# Reading the interface between a nanobody and an archaeal Roadblock/LAMTOR2 protein

The target, a Roadblock/LAMTOR2 domain-containing protein from Archaea: MGNNYDELTQKILALDPQVRFAGVANNKGELVAGGQKDDVEKLLAEDDVKMSIHYALQKRDLYTNLAYRIGNETSSITEYEKVTMITIPISSSELFLVSTEPRADYLKIIDAVRSELGLSGD

The starting binder, a 126-residue nanobody: DVQLVESGGGLVQAGGSLRVSCAASGRTRFIYIMGWFRQAPGKEREFVAAINFMGGTTYYADSVKGRFTISRDSAKNTVYLQMNSLKPEDTAVYYCAAADVNLPPDLLIEELFDYWGQGTQVTVSS

This is the structural model for those sequences.
């Protein structure tokens, strides 16, 4: 299992019709793979997407201070009225980011990402 | 497993400079922090410097602040310690260390690092 994020993001975009966005962000807030699914309404402009990535990185930076007690974050799910955002840490410096329609099968998506990267040691 | 390999140690005159490096290999995806400890003969291993892999924040022991700089090359999974204005009291074996959880700065202690290199000798002659 390598670090080929282009193939993984395409797999996740195709995994479920409720997926709207699948991408990988680095610790500089840059989207290095993936993006918005074709023919899906954009809820966030490009600048807002960049802002949301920075917020996800800030949240991770704050909570990682607890990891020496409770372990590393494996995923998070935040449901909004119009969209759900899923964040999956995939390395110390990279986040896999997914957005979906509300009430999608979040665990299926998380499991698919983590399994493809060999992170599902359970 | 994670393997750490140091290089770049040696003999240098007081006031000189030396750069040591540490290359990480193996299961490096979740290395959150890498750093350097050192141990002089007859002394306990002490913290020198560390760099956080999430945001790149650096930390230094008071004894090396302003003289040593830690940096990383994320493409090569390599961490560097640039040691300037070296003093004889900097003579020690320098050990690379890594952890697969983030550590707050007050917990940059030997016991909380999971992986260790073999050490590289740095000798500063007067």
């Amino acid at each position: 299992m390598g670090n080929n994020y282009d193939e993984l993001t395409q797999k996740i975009l195709a995994l479920d019709p409720q997926v709207r966005f699948a991408g990988v962000a680095n610790n500089k807030g840059e989207l290095v793979a993936g993006g918005q699914k074709d023919d899906v309404e954009k809820l966030l402009a490009e600048d807002d997407v960049k802002m949301s990535i920075h917020y996800a990185l800030q949240k991770r930076d704050l909570y990682t201070n607890l990891a020496y007690r409770i372990g590393n974050e494996t995923s998070s799910i935040t449901e909004y009225e119009k969209v759900t955002m899923i964040t999956i840490p995939i390395s110390s410096s990279e986040l896999f980011l997914v957005s979906t329609e509300p009430r999608a099968d979040y665990l299926k998506i998380i499991d698919a990402v983590r399994s493809e990267l060999g992170l599902s040691g359970d | 497993d994670v393997q750490l390999v140091e290089s770049g140690g040696g003999l240098v005159q007081a006031g000189g400079s030396l750069r040591v490096s540490c290359a990480a290999s193996g299961r490096t995806r979740f290395i959150y922090i890498m750093g350097w400890f050192r141990q002089a003969p007859g002394k306990e291993r002490e913290f020198v410097a560390a760099i956080n892999f999430m945001g790149g924040t650096t930390y230094y022991a008071d004894s090396v602040k302003g003289r040593f700089t830690i940096s990383r090359d994320s493409a090569k999974n390599t961490v560097y310690l640039q040691m300037n204005s070296l003093k004889p009291e900097d003579t020690a074996v320098y050990y690379c260390a890594a952890a697969d959880v983030n550590l707050p700065p007050d917990l940059l202690i030997e016991e909380l690092f999971d992986y260790w290199g073999q050490g590289t000798q740095v000798t500063v002659s007067s």

The site on the target includes a helical face carrying Arg60, Asp61, Thr64, Asn65 and Tyr68, a strand from Pro89 to Ser91, and loop residues such as Asn27, Asn72 and Ser92. The nanobody starts with CDR1 against the strand, CDR2 by Asn27 and the helix, and CDR3 over Thr64, Tyr68 and Asn72. Numbering is sequential along each chain and follows no antibody scheme.

Every structure and binding outcome here is predicted, and none is measured. Each mutant is built on the working design, meaning the best one so far, and compared with it.

## CDR3 and the surface around Asn72

Putting glycine in place of Asn102 and methionine in place of Leu107, both in CDR3, is predicted to boost binding. The binder's Asn102 rests against the target's Thr64. Glycine gives that up, but its backbone hydrogen bonds to the target's Asn72 and to the backbone of Tyr68, and the binder's Pro104 now reaches the target's Asn65. Met107 lies on Tyr68 just as leucine does. Losing a side chain plausibly lets the loop settle closer, though this mutant alone cannot divide the credit. Both swaps enter the working design.

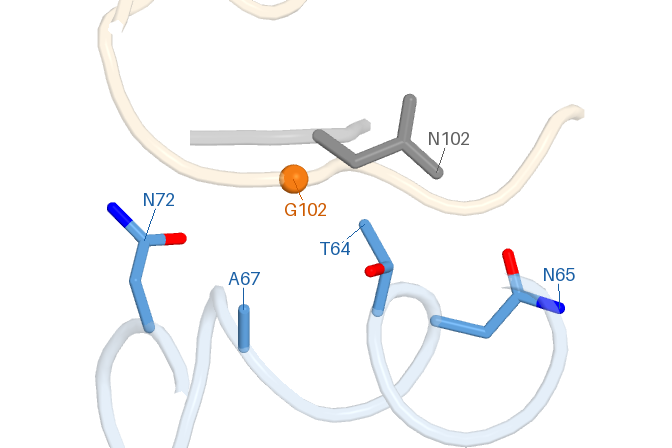
Glycine in place of Asn102 near the target's Thr64, Asn65, Ala67 and Asn72, with the old side chain gray, the new one orange and target residues blue. The close-ups each come from a single predicted structure, whose polar contacts are dashed; the text counts only contacts that most of the models share.

With isoleucine in place of Leu112, further along CDR3, predicted binding worsens. Leu112 only grazes the target's Tyr68, yet the mutant cannot be placed on the target with confidence. So faint a contact does not explain the result. Isoleucine branches closer to the backbone and might disturb the loop's shape, but that is a guess. Leucine stays.

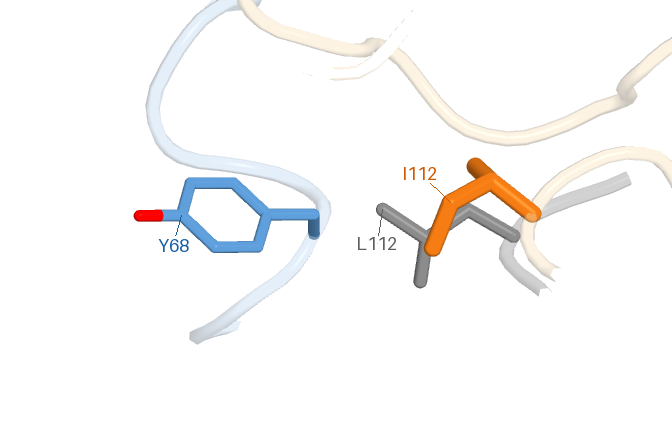
Isoleucine in place of Leu112, with the target's Tyr68.

The modelled fit with asparagine in place of Tyr32 in CDR1 and histidine in place of Phe53 in CDR2 is likely far worse than the working design's. The binder's Tyr32 hydrogen bonds to the target's Arg60 while its ring lies against Thr64, Asn72 and Ser92. Phe53 only brushes the target's Asn27, Ser92 and Ser93. No reliable binding arrangement emerges for the mutant. Asparagine is probably too short to do tyrosine's two jobs, but the histidine could also be responsible, and neither is kept.

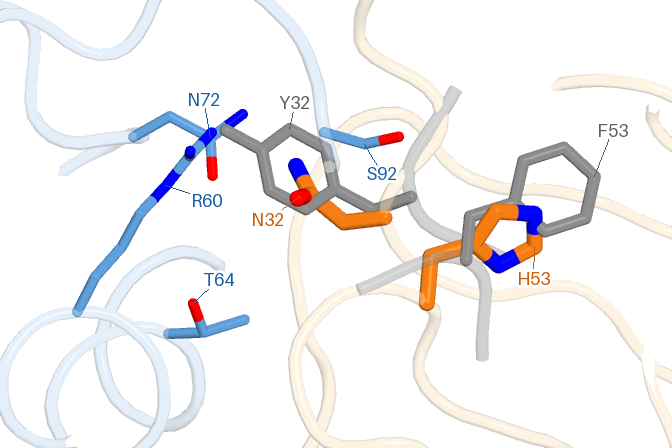
Asparagine in place of Tyr32 and histidine in place of Phe53, with the target's Arg60, Thr64, Asn72 and Ser92.

In this model, valine in place of Gly102 in CDR3 appears to leave the nanobody much worse at binding. Glycine's backbone bonds to the target's Tyr68 and Asn72, whereas the valine mutant has no dependable position on the target. A branched side chain may crowd this close approach or restrict the backbone angles it needs. That reading also fits the starting asparagine, which is accommodated but lacks those bonds. Glycine remains.

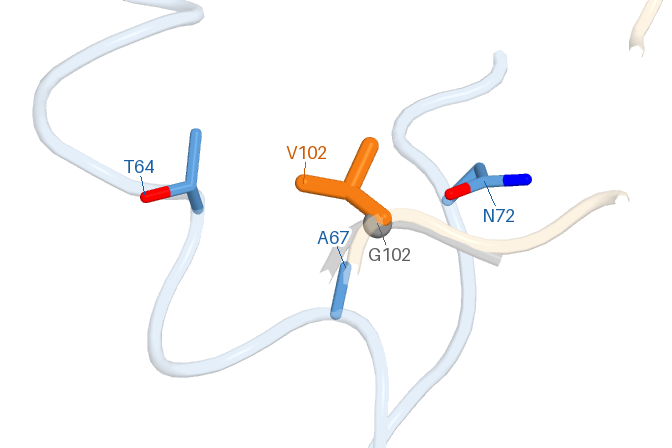
Valine in place of Gly102, with the target's Thr64, Ala67 and Asn72.

## CDR2, CDR3 and the helical face

By the prediction, arginine in place of Gly55 and aspartate in place of Gly56 in CDR2, with threonine in place of Ile109 in CDR3, appear to strengthen binding. The two glycines offer little beyond a faint touch from Gly55 on the target's Asn27. Now the binder's Arg55 lies against the target's Asp61, and Asp56 hydrogen bonds to Asn27, although the binder's Met54 loses its backbone bond to that residue. Position 109 has no lasting contact before or after. The new CDR2 side chains are the likelier source of the gain, since they give polar target residues suitable partners, but no swap is tested alone. All three are carried forward.

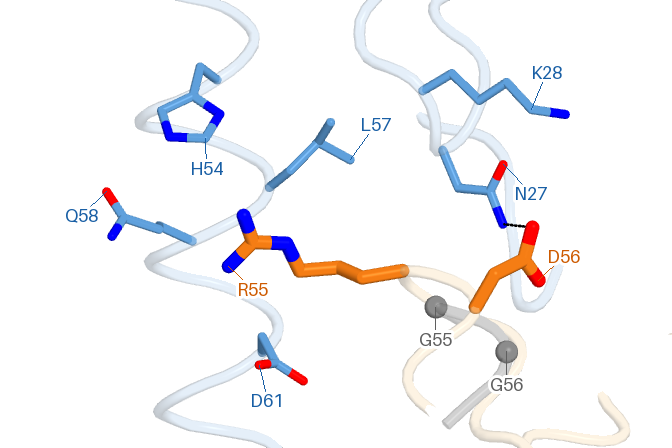
Arginine in place of Gly55 and aspartate in place of Gly56, with target residues including Asn27, Lys28 and Asp61.

When asparagine goes in place of both Phe53 in CDR2 and Leu103 in CDR3, computed binding weakens. Asn53 keeps the backbone bond to the target's Asn27 and even adds a hydrogen bond to Ser92. Position 103 skims the target's Thr64, Asn65 and Tyr68 either way, while the binder's Pro104 loses touch with Asn65. An extra hydrogen bond need not be a net gain, because polar groups must shed water to form one. The hydrophobic originals may also support their loops. Both are retained.

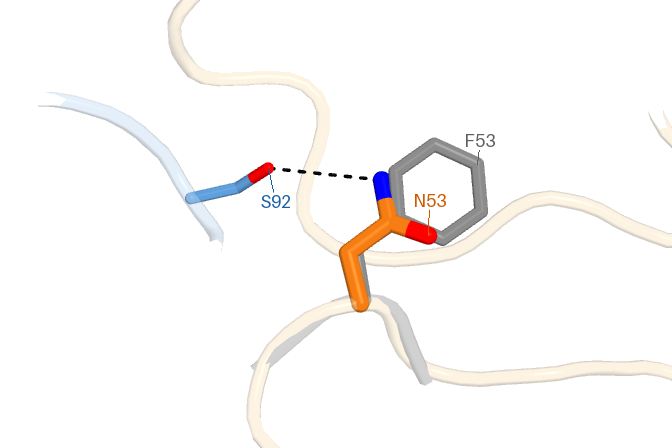
Asparagine in place of Phe53, with the target's Ser92.

Predicted binding with leucine back in place of Met107 in CDR3 is likely about equal to the working design's. Both side chains lie against the target's Tyr68, whose ring seems content with either hydrophobic partner. This points to Gly102 as the more important swap in the first mutant, although CDR2 has changed since then. The working design keeps methionine.

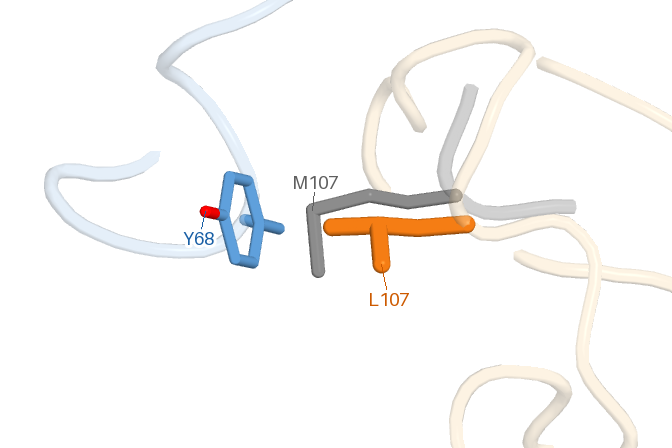
Leucine in place of Met107, with the target's Tyr68.

Aspartate in place of Asn52 in CDR2 appears to make the modelled nanobody a better binder. Asn52 has only a glancing contact with the target's Asp61, and Asp52 has no persistent target contact at all. The difference shows up at the binder's Arg55, which gains a salt bridge to Asp61, a hydrogen bond to its backbone, and another to the target's Asn65. The aspartate may help orient the arginine or shape the loop, so a residue can matter without touching the target. It joins the working design.

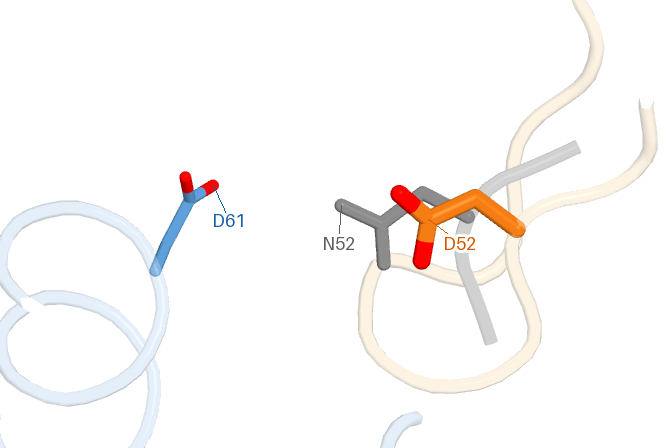
Aspartate in place of Asn52, with the target's Asp61.

Isoleucine in place of Phe53 with serine in place of Thr57, both in CDR2, appears neutral in the prediction. Position 53 bonds to the target's Asn27 through its backbone, which isoleucine does equally well, and neither residue at 57 holds a contact. The binder's Met54 picks up the target's Ser92 without evident benefit. The working design is unchanged.

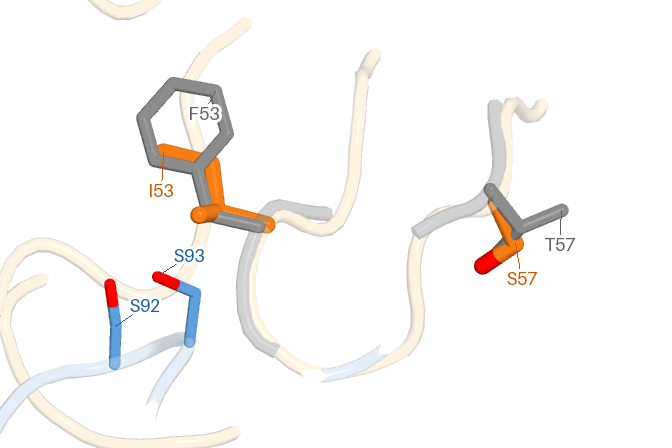
Isoleucine in place of Phe53 and serine in place of Thr57, with the target's Ser92 and Ser93.

## CDR1 at the strand, CDR2 at the helix

For leucine in place of Phe30 in CDR1 and glutamine in place of Met107 in CDR3, predicted binding falls sharply. The binder's Phe30 covers a largely nonpolar patch made of the target's Pro89, Ile90, Ser91 and Leu119, and leucine reaches only the last two. Gln107 still lies on the target's Tyr68, but presents a polar amide to the ring. Either change could be costly. New contacts from the binder's Met54 to Ser92 and Val101 to Asn72 do not compensate, and both swaps are dropped.

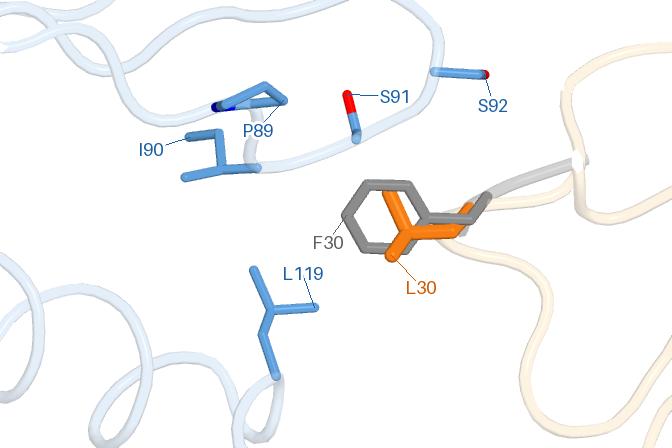
Leucine in place of Phe30, with the target's Pro89, Ile90, Ser91, Ser92 and Leu119.

The computed interface with isoleucine in place of Arg29 in CDR1 and histidine in place of Arg55 in CDR2 is likely much poorer than the working design's. The binder's Arg29 hydrogen bonds to the target's Tyr5 and the Ile90 backbone, and lies along Ile90 and Ser91. Isoleucine keeps only the backbone pairing with the target's Ser92. His55 still touches and hydrogen bonds to the target's Asp61, but loses the salt bridge and the bond to Asn65.

Elsewhere, the working design's salt bridge from Asp56 to the target's Lys28 disappears, as does Pro104's contact with Asn65, and several backbone bonds are rearranged. Both positions seem to use arginine's reach and multiple hydrogen bond donors, though their shares of the loss cannot be separated. Both arginines stay.

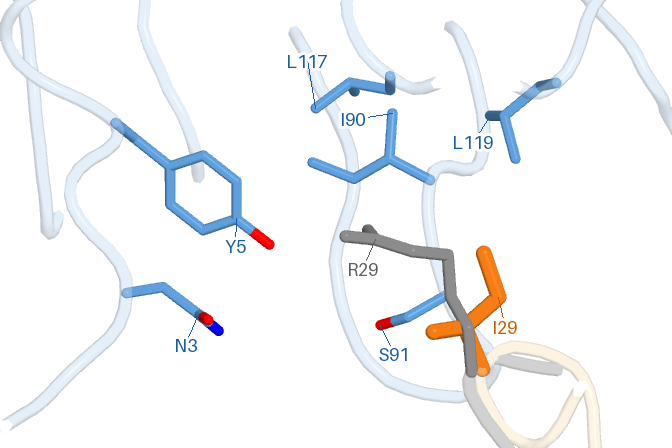
Isoleucine in place of Arg29, with target residues including Tyr5, Ile90 and Ser91.

In the model, histidine in place of Arg29 and alanine in place of Phe30 appear to leave the nanobody worse at binding. These CDR1 swaps strip away the contacts with the target's Tyr5 and its strand. His29 just brushes the target's Met1 and Ser92, and Ala30 holds on to nothing, while the binder's Met54 and Val101 again pick up Ser92 and Asn72. The pair is discarded. The contacts do not explain why this drop is smaller than the previous two, but it hints that the swaps at 107 and 55 contribute to those losses.

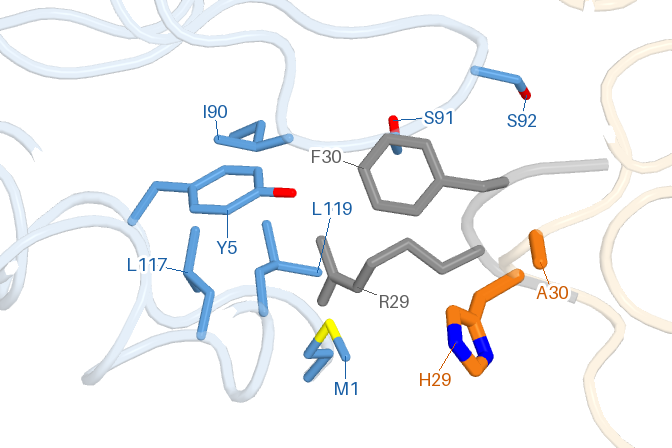
Histidine in place of Arg29 and alanine in place of Phe30, with target residues including Met1, Tyr5, Ile90, Ser92 and Leu119.

Glutamine in place of Phe30 in CDR1, together with threonine in place of Arg55 in CDR2, is predicted to compromise binding severely. Gln30 retains only a faint touch on the target's Leu119, and Thr55 scarcely reaches the target's Asp61. The salt bridge from the binder's Asp56 to Lys28 goes too, although Met54 gains contacts with the target's Asn27 and Ser92. A polar amide on a nonpolar patch and a short neutral residue opposite an acid are both plausible liabilities. Neither is adopted.

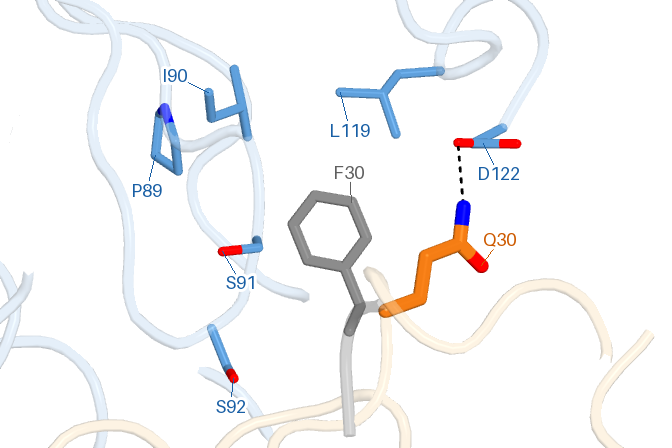
Glutamine in place of Phe30, with target residues including Pro89, Ile90, Ser91 and Leu119.

With leucine in place of Phe53 and glycine in place of Arg55 in CDR2, plus lysine in place of Asp100 in CDR3, expected binding worsens greatly. In the working design, the backbones of positions 53 and 100 bond to the target's Asn27 and Asn72 respectively, and Arg55 engages Asp61 and Asn65. The mutant yields no trustworthy complex to compare. Removing the arginine is an obvious suspect, but earlier designs find the site with glycine there, so the charge reversal at 100 or the combination may matter too. All three are left out.

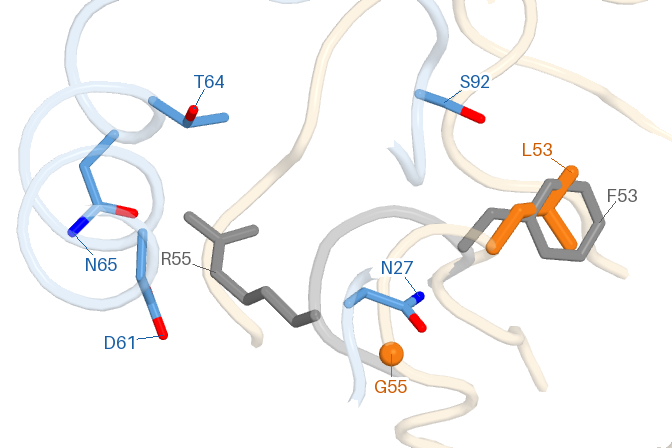
Glycine in place of Arg55 and leucine in place of Phe53, laid onto the working design's pose, with the target's Asn27, Asp61, Thr64, Asn65 and Ser92.

Modelled binding with isoleucine alone in place of Phe53 in CDR2 is likely on a par with the working design's. The backbone bond to the target's Asn27 survives, and the binder's Met54 again touches Ser92. The aromatic ring therefore looks dispensable, at least when another bulky hydrophobic side chain replaces it. With nothing gained, phenylalanine stays.

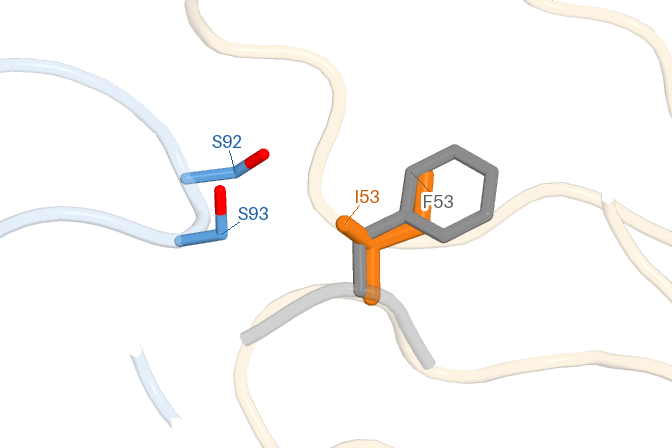
Isoleucine in place of Phe53, with the target's Ser92 and Ser93.

## The whole interface

The best design overall carries Asp52, Arg55, Asp56, Gly102, Met107 and Thr109. It is predicted to bind far better than the starting nanobody, and its interface is modelled with confidence.

Its sequence: DVQLVESGGGLVQAGGSLRVSCAASGRTRFIYIMGWFRQAPGKEREFVAAIDFMRDTTYYADSVKGRFTISRDSAKNTVYLQMNSLKPEDTAVYYCAAADVGLPPDMLTEELFDYWGQGTQVTVSS

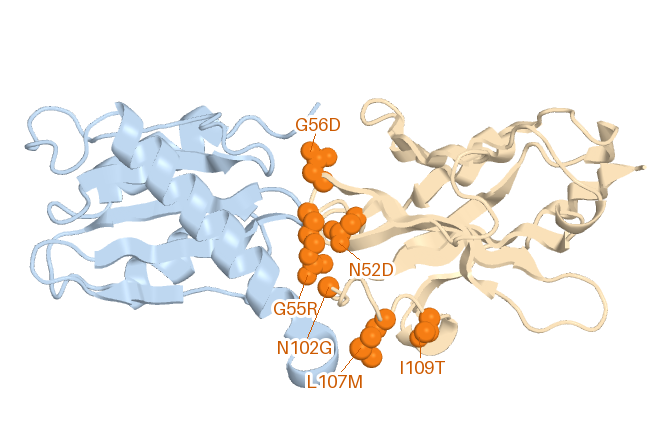
The final complex, with the target pale blue, the binder pale orange and the side chains that differ from the start as orange spheres.

In CDR1, the predictions favor a long hydrogen bond donor, Arg29, for the target's Tyr5 and Ile90 backbone, and a broad aromatic, Phe30, for the patch around Pro89 and Leu119. Tyr32 adds a ring and a hydrogen bond to the target's Arg60. The evidence for all three comes from combined swaps.

In CDR2, they favor complementary charges, with Arg55 facing the target's Asp61 and Asp56 facing Lys28, apparently helped indirectly by the binder's Asp52. Position 53 accepts phenylalanine or isoleucine. In CDR3, they favor glycine at 102, whose backbone meets the target's Asn72, and methionine or leucine at 107 against Tyr68.

The predictions argue against valine at binder position 102 and isoleucine at 112, each unfavorable on its own. Less directly, they argue against shortening either arginine, shrinking the aromatics at 30 and 32, or putting polar side chains at 53, 103 and 107.